# Mutating an antibody Fv against a winged helix-turn-helix protein

The target is a winged helix-turn-helix domain-containing protein from Bacillaceae.

Target sequence: MDKDNGFPNNKQLREATLIALEELGGSAKTQDINAKVIELLEIPEDIVKLPHPDGVCTLLDYRLRWARTDLKGIRSIENTKRGIWSLVHIQKNDFN

Starting Fv, with heavy chain (HC) and light chain (LC) each numbered sequentially: VH: QVQLQESGAEVMKPGASVKISCKATGYTFTNYFMEWVKQRPGHGLEWIGEILPFNGYTYYNEKFKGKATFTADTSSNTAYMQLSSLTSEDSAVYYCARGDHEGDYWGQGTTLTVSS VL: DIELTQSPATLSVTPGDSVSLSCRASQSIMYFDHWYQQKSHESPRLLIKYDSERESGIPSRFSGSGSGTDFTLSINSVETEDFGMYFCQQGYDIPYTFGGGTKLEIK

Folding the sequences together gives this model.
């Protein structure tokens, strides 16, 4: 029996987030990115609706925030305005 | 203050099972993945897997599937790792850790010795 | 699994020396290289995350650099408290893996 319970792992969420941003034109609102990720990964509605214990957001919203934090940490995306994320130009000087 | 307190050292016979506990204080236990790491001299550090206590969601390193089983008790803020069918290869120090984007916290380690 | 190869296995230095520790990944891990310190009889302690970002409370003499497959931890002017083991760790893909470690010891 598969011990995984069907919730996407960090790598899946990171990769889907990048694909979502590409499909949305390279810059998008957080909620539009998250909706596209749900579509791309075909995440079941019962998983999408799982609440985060703090009661403010879903568990998936929380996990997607951390996926974006990872992608920002490795300089693949940036928060260009409040609530808007954009793919980072990978040209020039910043792989070291 | 965030603290992870592991259960005490264990000496076990081959073929037995053992359950190591990790009690979390100082943060909301359900909100963060708990990682489990094995350390043997000469073999370095090995990631065993992780559990999200909120819903019991787990990821296991394939190497440890069938060996390790994670559970969490949200009423006592305690994570557990059970190791089954022990062999001398299971002799190691086992850590629980909360290693995420908001901090780096490790238990003190649980030494397991399996006599062969 | 992604293998991380650390070199050298041991560095013997005098306090005040500056050193560099190498970590090489078997495939690109982008910037998902993290560095831990472990002193004798202690748990590991995160020093550097995402290749070059110092964890809160880590002295500025520690720095990281690299990308893709080749990563370096630098310690500028080693202090006596710095002796111990250093591990790199990749957070790119499960299973997460650690390098074999570099022992930093007093000459």
């Amino acid at each position: 029996m598969d011990k995984d319970n069907g919730f996407p792992n960090n790598k899946q969420l990171r990769e889907a987030t990048l694909i979502a941003l590409e499909e949305l034109g390279g810059s998008a609102k957080t909620q539009d990115i998250n909706a596209k990720v749900i579509e791309l990964l075909e995440i079941p509605e019962d998983i999408v609706k799982l609440p985060h214990p703090d009661g403010v957001c879903t568990l998936l919203d929380y996990r997607l925030r951390w996926a974006r934090t990872d992608l920002k940490g490795i300089r693949s995306i940036e928060n260009t305005k409040r609530g808007i994320w954009s793919l980072v130009h990978i040209q020039k000087n910043d792989f070291n | 203050q965030v603290q992870l307190q592991e259960s005490g050292a264990e000496v076990m016979k081959p073929g037995a099972s053992v359950k190591i506990s990790c009690k979390a204080t100082g943060y909301t236990f359900t909100n963060y993945f708990m990682e489990w790491v094995k350390q043997r001299p000469g073999h370095g550090l090995e990631w065993i897997g992780e559990i999200l206590p909120f819903n019991g969601y787990t990821y296991y390193n394939e190497k440890f599937k069938g060996k390790a089983t994670f559970t969490a008790d949200t009423s006592s803020n305690t994570a557990y790792m059970q190791l089954s069918s022990l062999t001398s290869e299971d002799s190691a120090v086992y850590y629980c850790a909360r290693g995420d984007h908001e901090g780096d916290y490790w238990g003190q380690g649980t030494t397991l010795t399996v006599s062969s | 699994d992604i293998e991380l190869t650390q070199s050298p296995a041991t560095l013997s230095v005098t306090p005040g020396d500056s050193v560099s520790l190498s970590c090489r990944a078997s495939q690109s891990i982008m910037y998902f290289d993290h560095w831990y310190q472990q002193k004798s009889h202690e748990s590991p302690r995160l020093l550097i995350k995402y290749d070059s970002e110092r964890e809160s409370g880590i002295p500025s003499r520690f720095s990281g650099s690299g990308s893709g497959t080749d990563f370096t931890l630098s310690i500028n002017s080693v202090e006596t408290e710095d002796f111990g083991m250093y591990f790199c760790q990749q957070g790119y893909d499960i299973p997460y893996t650690f390098g074999g470690g570099t022992k930093l010891e007093i000459k």

All structures and effects here come from comparing computed predictions, not from measurement.

## Step 1: HC Y57K

The starting design, the first baseline, has no reliable pose, so Y57 in CDR-H2 has no assignable partners. Lysine there is predicted to weaken binding. The pose stays uncertain and offers no explanation.

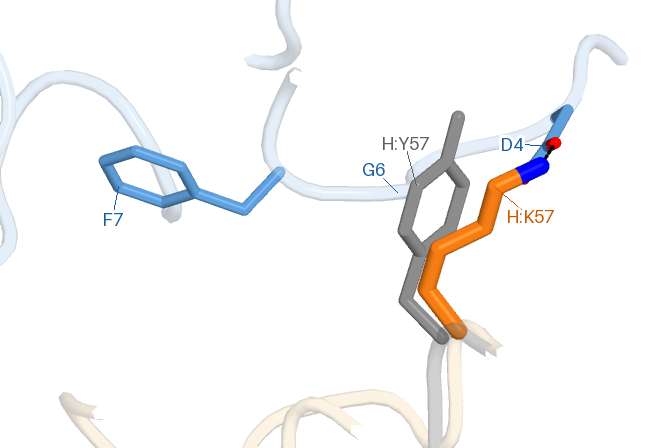
HC Y57K near target D4, G6 and F7, with the old binder laid onto the new pose (old side chain gray, new orange, target blue). These views use one predicted model apiece and draw its polar contacts as dashes; only those that persist from model to model count as bonds in the text.

## Step 2: LC F32Y

This mutation adds a hydroxyl to a CDR-L1 ring whose contacts are unknown. It is predicted to weaken binding, again without a dependable pose.

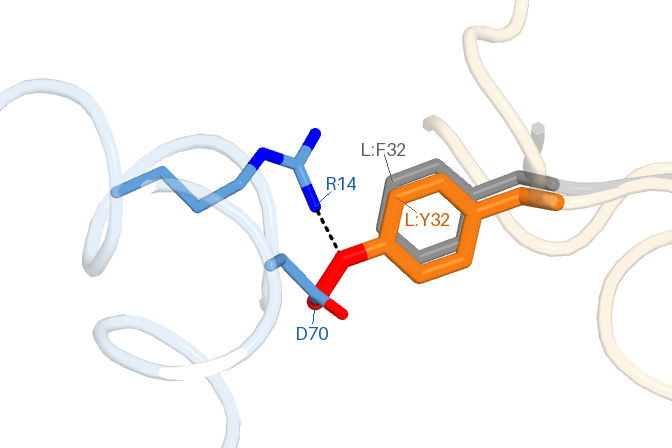
LC F32Y near target R14 and D70, with the old binder laid onto the new pose.

## Step 3: HC F54L and HC Y57R

Two CDR-H2 aromatics, neither reliably placed, give way to leucine and arginine. Together they are predicted to weaken binding. The complex remains unresolved, and their effects cannot be separated.

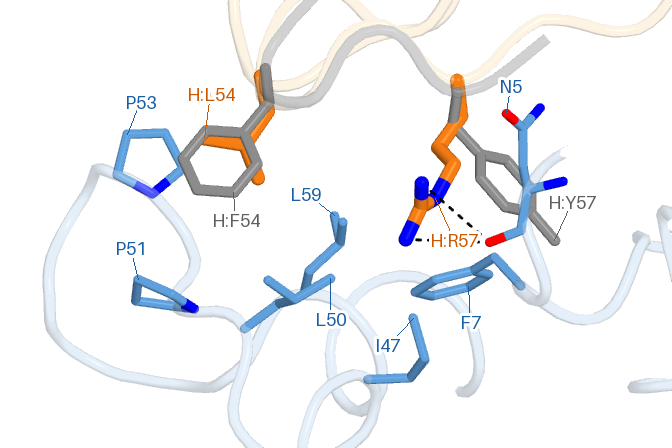
HC F54L and Y57R near target F7, L50, P53 and L59.

## Step 4: LC F32L and LC Y96K

Rings with undefined partners are removed from CDR-L1 and CDR-L3. Predicted binding weakens, and no convincing pose emerges to implicate either mutation.

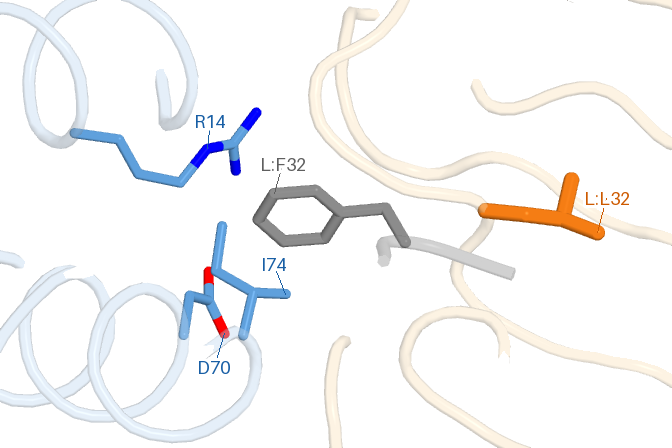
LC F32L near target R14, D70 and I74.

## Step 5: LC F32D

The same unplaced CDR-L1 phenylalanine becomes a small acid, which is predicted to weaken binding. Losing hydrophobic surface may matter, but the pose is too uncertain to tell.

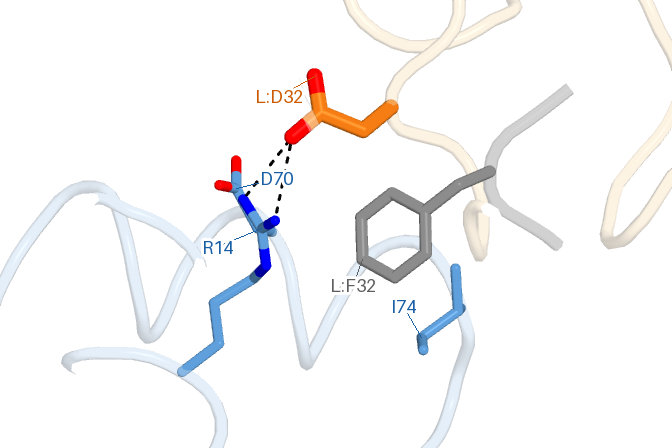
LC F32D near target R14, D70 and I74.

## Step 6: HC H101E

Glutamate brings negative charge to a CDR-H3 position with no established contacts. Binding is predicted to weaken, for reasons the unsettled structure cannot show.

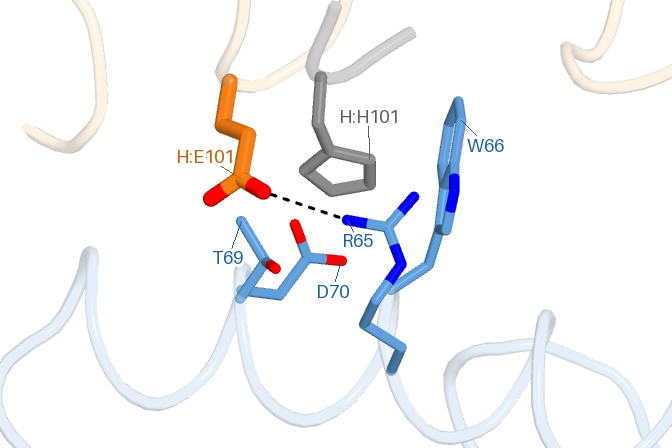
HC H101E near target R65, W66, T69 and D70.

## Step 7: LC Y50T

In CDR-L2, a tyrosine with unknown partners shrinks to threonine. This is predicted to weaken binding and supplies no trustworthy contacts. The starting design remains the baseline.

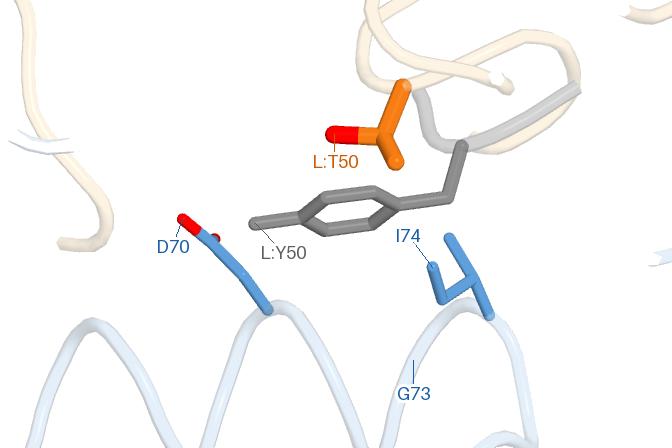
LC Y50T near target D70, G73 and I74.

## Step 8: HC N31F and HC N55I

Asparagines in CDR-H1 and CDR-H2, both without defined contacts, become hydrophobic. The pair is predicted to strengthen binding and becomes the baseline.

A credible pose now appears. HC F31 lies against target H52 and P53 in a loop and Y62 in a helix, while HC I55 meets target L59. These rings and the leucine probably suit nonpolar partners better than amides, though neither mutation can be credited alone.

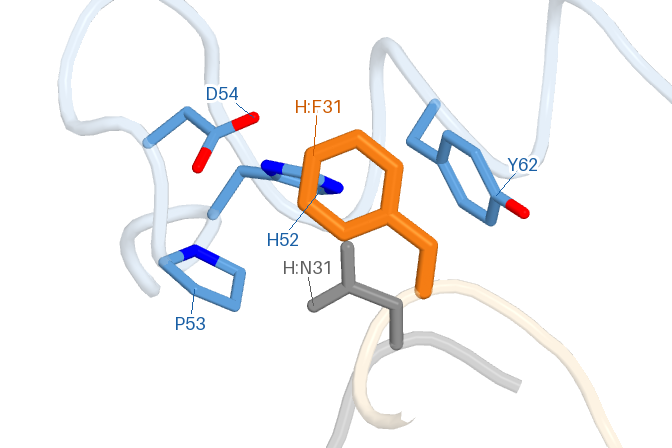
HC N31F near target H52, P53, D54 and Y62.

## Step 9: LC Y92W

Y92 in CDR-L3 rests on target K11, and its backbone hydrogen-bonds to target R14 in the same helix. Tryptophan is predicted to weaken binding greatly. The pose becomes unreliable, perhaps because the larger ring cannot fit as tyrosine does.

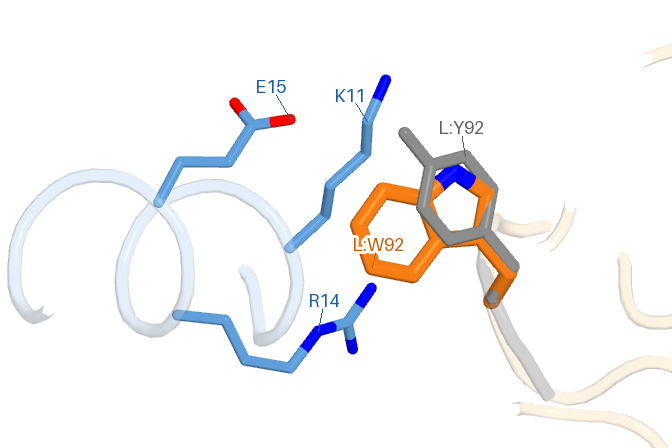
LC Y92W laid onto the earlier design's pose, near target K11, R14 and E15.

## Step 10: LC Y50S and LC Y92R

LC Y50 hydrogen-bonds to target D70 and covers D70, G73 and I74, while LC Y92 engages target K11 and R14. Replacing both is predicted to weaken binding sharply.

No dependable pose survives. Serine probably lacks the ring's reach, and arginine would bring positive charge to a basic patch, but either mutation could be responsible.

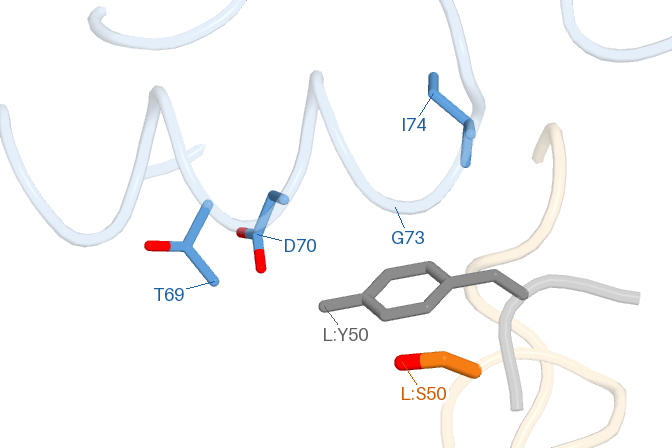
LC Y50S near target T69, D70, G73 and I74.

## Step 11: HC I55L

I55 in CDR-H2 sits against target L59. Its isomer leucine is predicted to strengthen binding and is carried forward.

HC L55 only grazes target L59, and LC D51 loses a salt bridge to target R75. These contacts do not explain the gain.

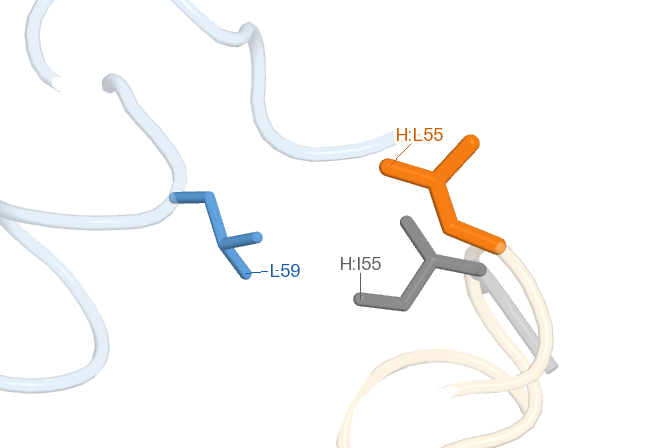
HC I55L near target L59.

## Step 12: LC Y92P

Proline replaces the tyrosine that leans on target K11 and bonds through its backbone to target R14. Predicted binding weakens severely, and the pose is again uncertain. Proline removes the aromatic surface and may distort the loop. Together with the tryptophan result, this suggests a close fit for tyrosine.

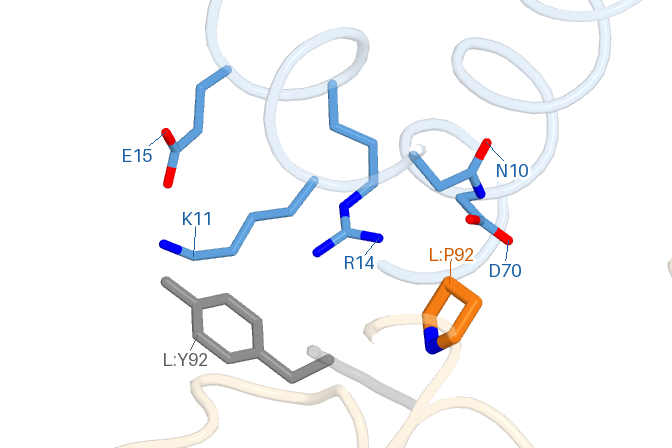
LC Y92P laid onto the earlier design's pose, near target K11, R14, E15 and D70.

## Step 13: HC Y59F and LC Y31F

Two tyrosines lose their hydroxyls: HC Y59 in CDR-H2, which brushes target N5, and LC Y31 in CDR-L1, which contacts target I74. The pair is predicted to leave binding about unchanged and is not kept.

HC F59 now meets target D2, and LC F31 stays on I74. Elsewhere, HC F31 picks up contact with target P53, and HC L52 with target L59. Neither hydroxyl seems essential in this baseline, although opposing effects could cancel.

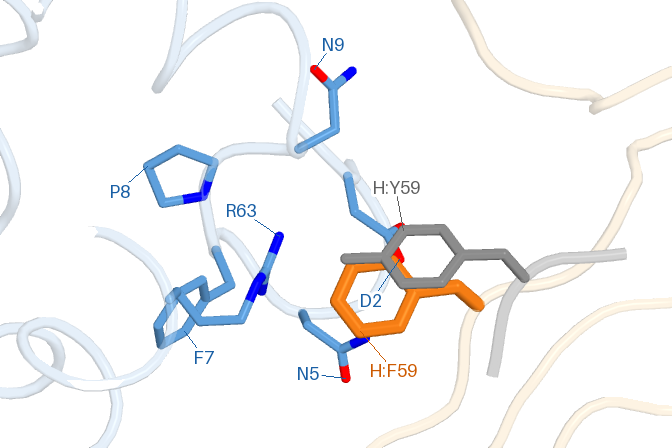
HC Y59F near target D2, N5, P8, N9 and R63.

## Step 14: LC Y31R

The tyrosine on target I74 now becomes arginine. This mutation is predicted to strengthen binding, giving a new baseline.

LC R31 lies along target I74 and R75, where a helix gives way to a loop, and hydrogen-bonds to the I74 backbone. Its long stem can retain nonpolar contact while its tip donates that bond, which may outweigh the nearby like charge of R75. Distant changes may also contribute: HC L55 reaches target L50, and HC Y59 contacts target N9 and hydrogen-bonds to the target P8 backbone.

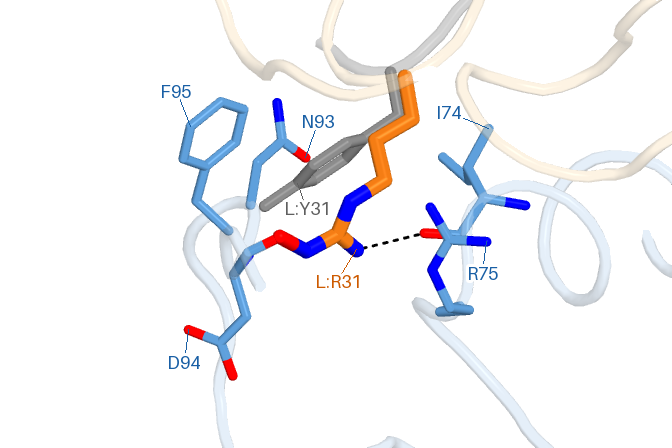
LC Y31R near target I74, R75, N93, D94 and F95.

## Step 15: LC F32M

F32 in CDR-L1 nestles against target R14, D70 and I74. Methionine is predicted to weaken binding substantially, so the baseline stands.

LC M32 touches the same residues, but the heavy chain's contacts shift. HC T30 loses target P53, HC Y57 loses target L59, and HC Y59 loses its bond to target P8, although HC L55 gains target L59. Phenylalanine's rigid, flat shape may help seat the whole Fv. The earlier losses with tyrosine, aspartate and leucine (the last alongside LC Y96K) fit that inference, though they lack reliable poses.

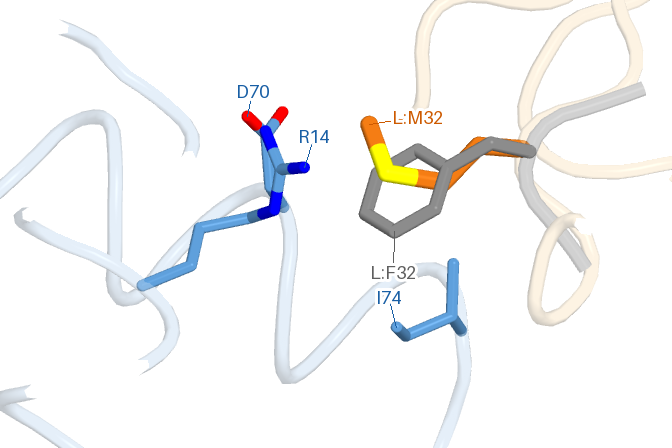
LC F32M near target R14, D70 and I74.

## The resulting design

The best design overall comes from step 14 and carries HC N31F, HC N55L and LC Y31R. It is predicted to bind far more strongly than the start, with moderate confidence in the interface.

Final sequence: VH: QVQLQESGAEVMKPGASVKISCKATGYTFTFYFMEWVKQRPGHGLEWIGEILPFLGYTYYNEKFKGKATFTADTSSNTAYMQLSSLTSEDSAVYYCARGDHEGDYWGQGTTLTVSS VL: DIELTQSPATLSVTPGDSVSLSCRASQSIMRFDHWYQQKSHESPRLLIKYDSERESGIPSRFSGSGSGTDFTLSINSVETEDFGMYFCQQGYDIPYTFGGGTKLEIK

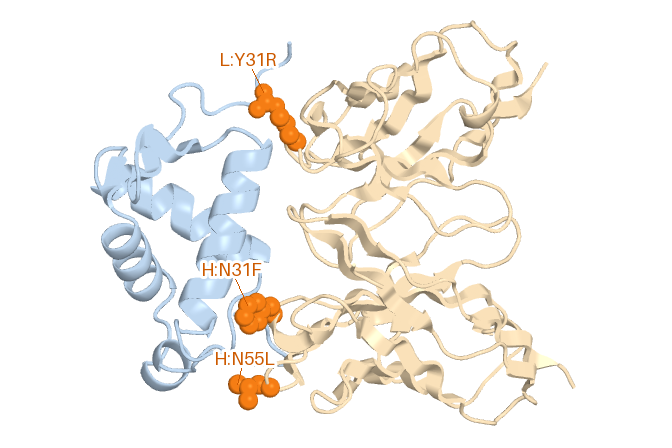
The whole final complex, with the target pale blue, the binder pale orange and side chains that differ from the start as orange spheres.

## What this target wants

The predictions favor hydrophobic heavy-chain residues against the target's L50–D54 loop and nearby L59 and Y62. HC F31, F54, L55 and Y57 cover this patch, with leucine preferred to isoleucine at HC 55. HC Y32, H101 and E102 meet target W66, while HC Y59 hydrogen-bonds to target P8 and R63. Salt bridges from HC K65 to target D4 and LC D93 to target K11 are modelled but untested by mutation.

On the light chain, the predictions favor phenylalanine at 32 against target R14, D70 and I74, tyrosine at 50 bonding to target D70, and tyrosine at 92 beside target K11 and R14. LC 31 favors arginine, a long donor that reaches the target I74 backbone.

They argue most clearly against replacing LC F32 or Y92, even with other hydrophobic residues. Shrinking LC Y50, making HC 57 basic or making HC 101 acidic also looks unfavorable, though that evidence comes from uncertain poses or paired mutations.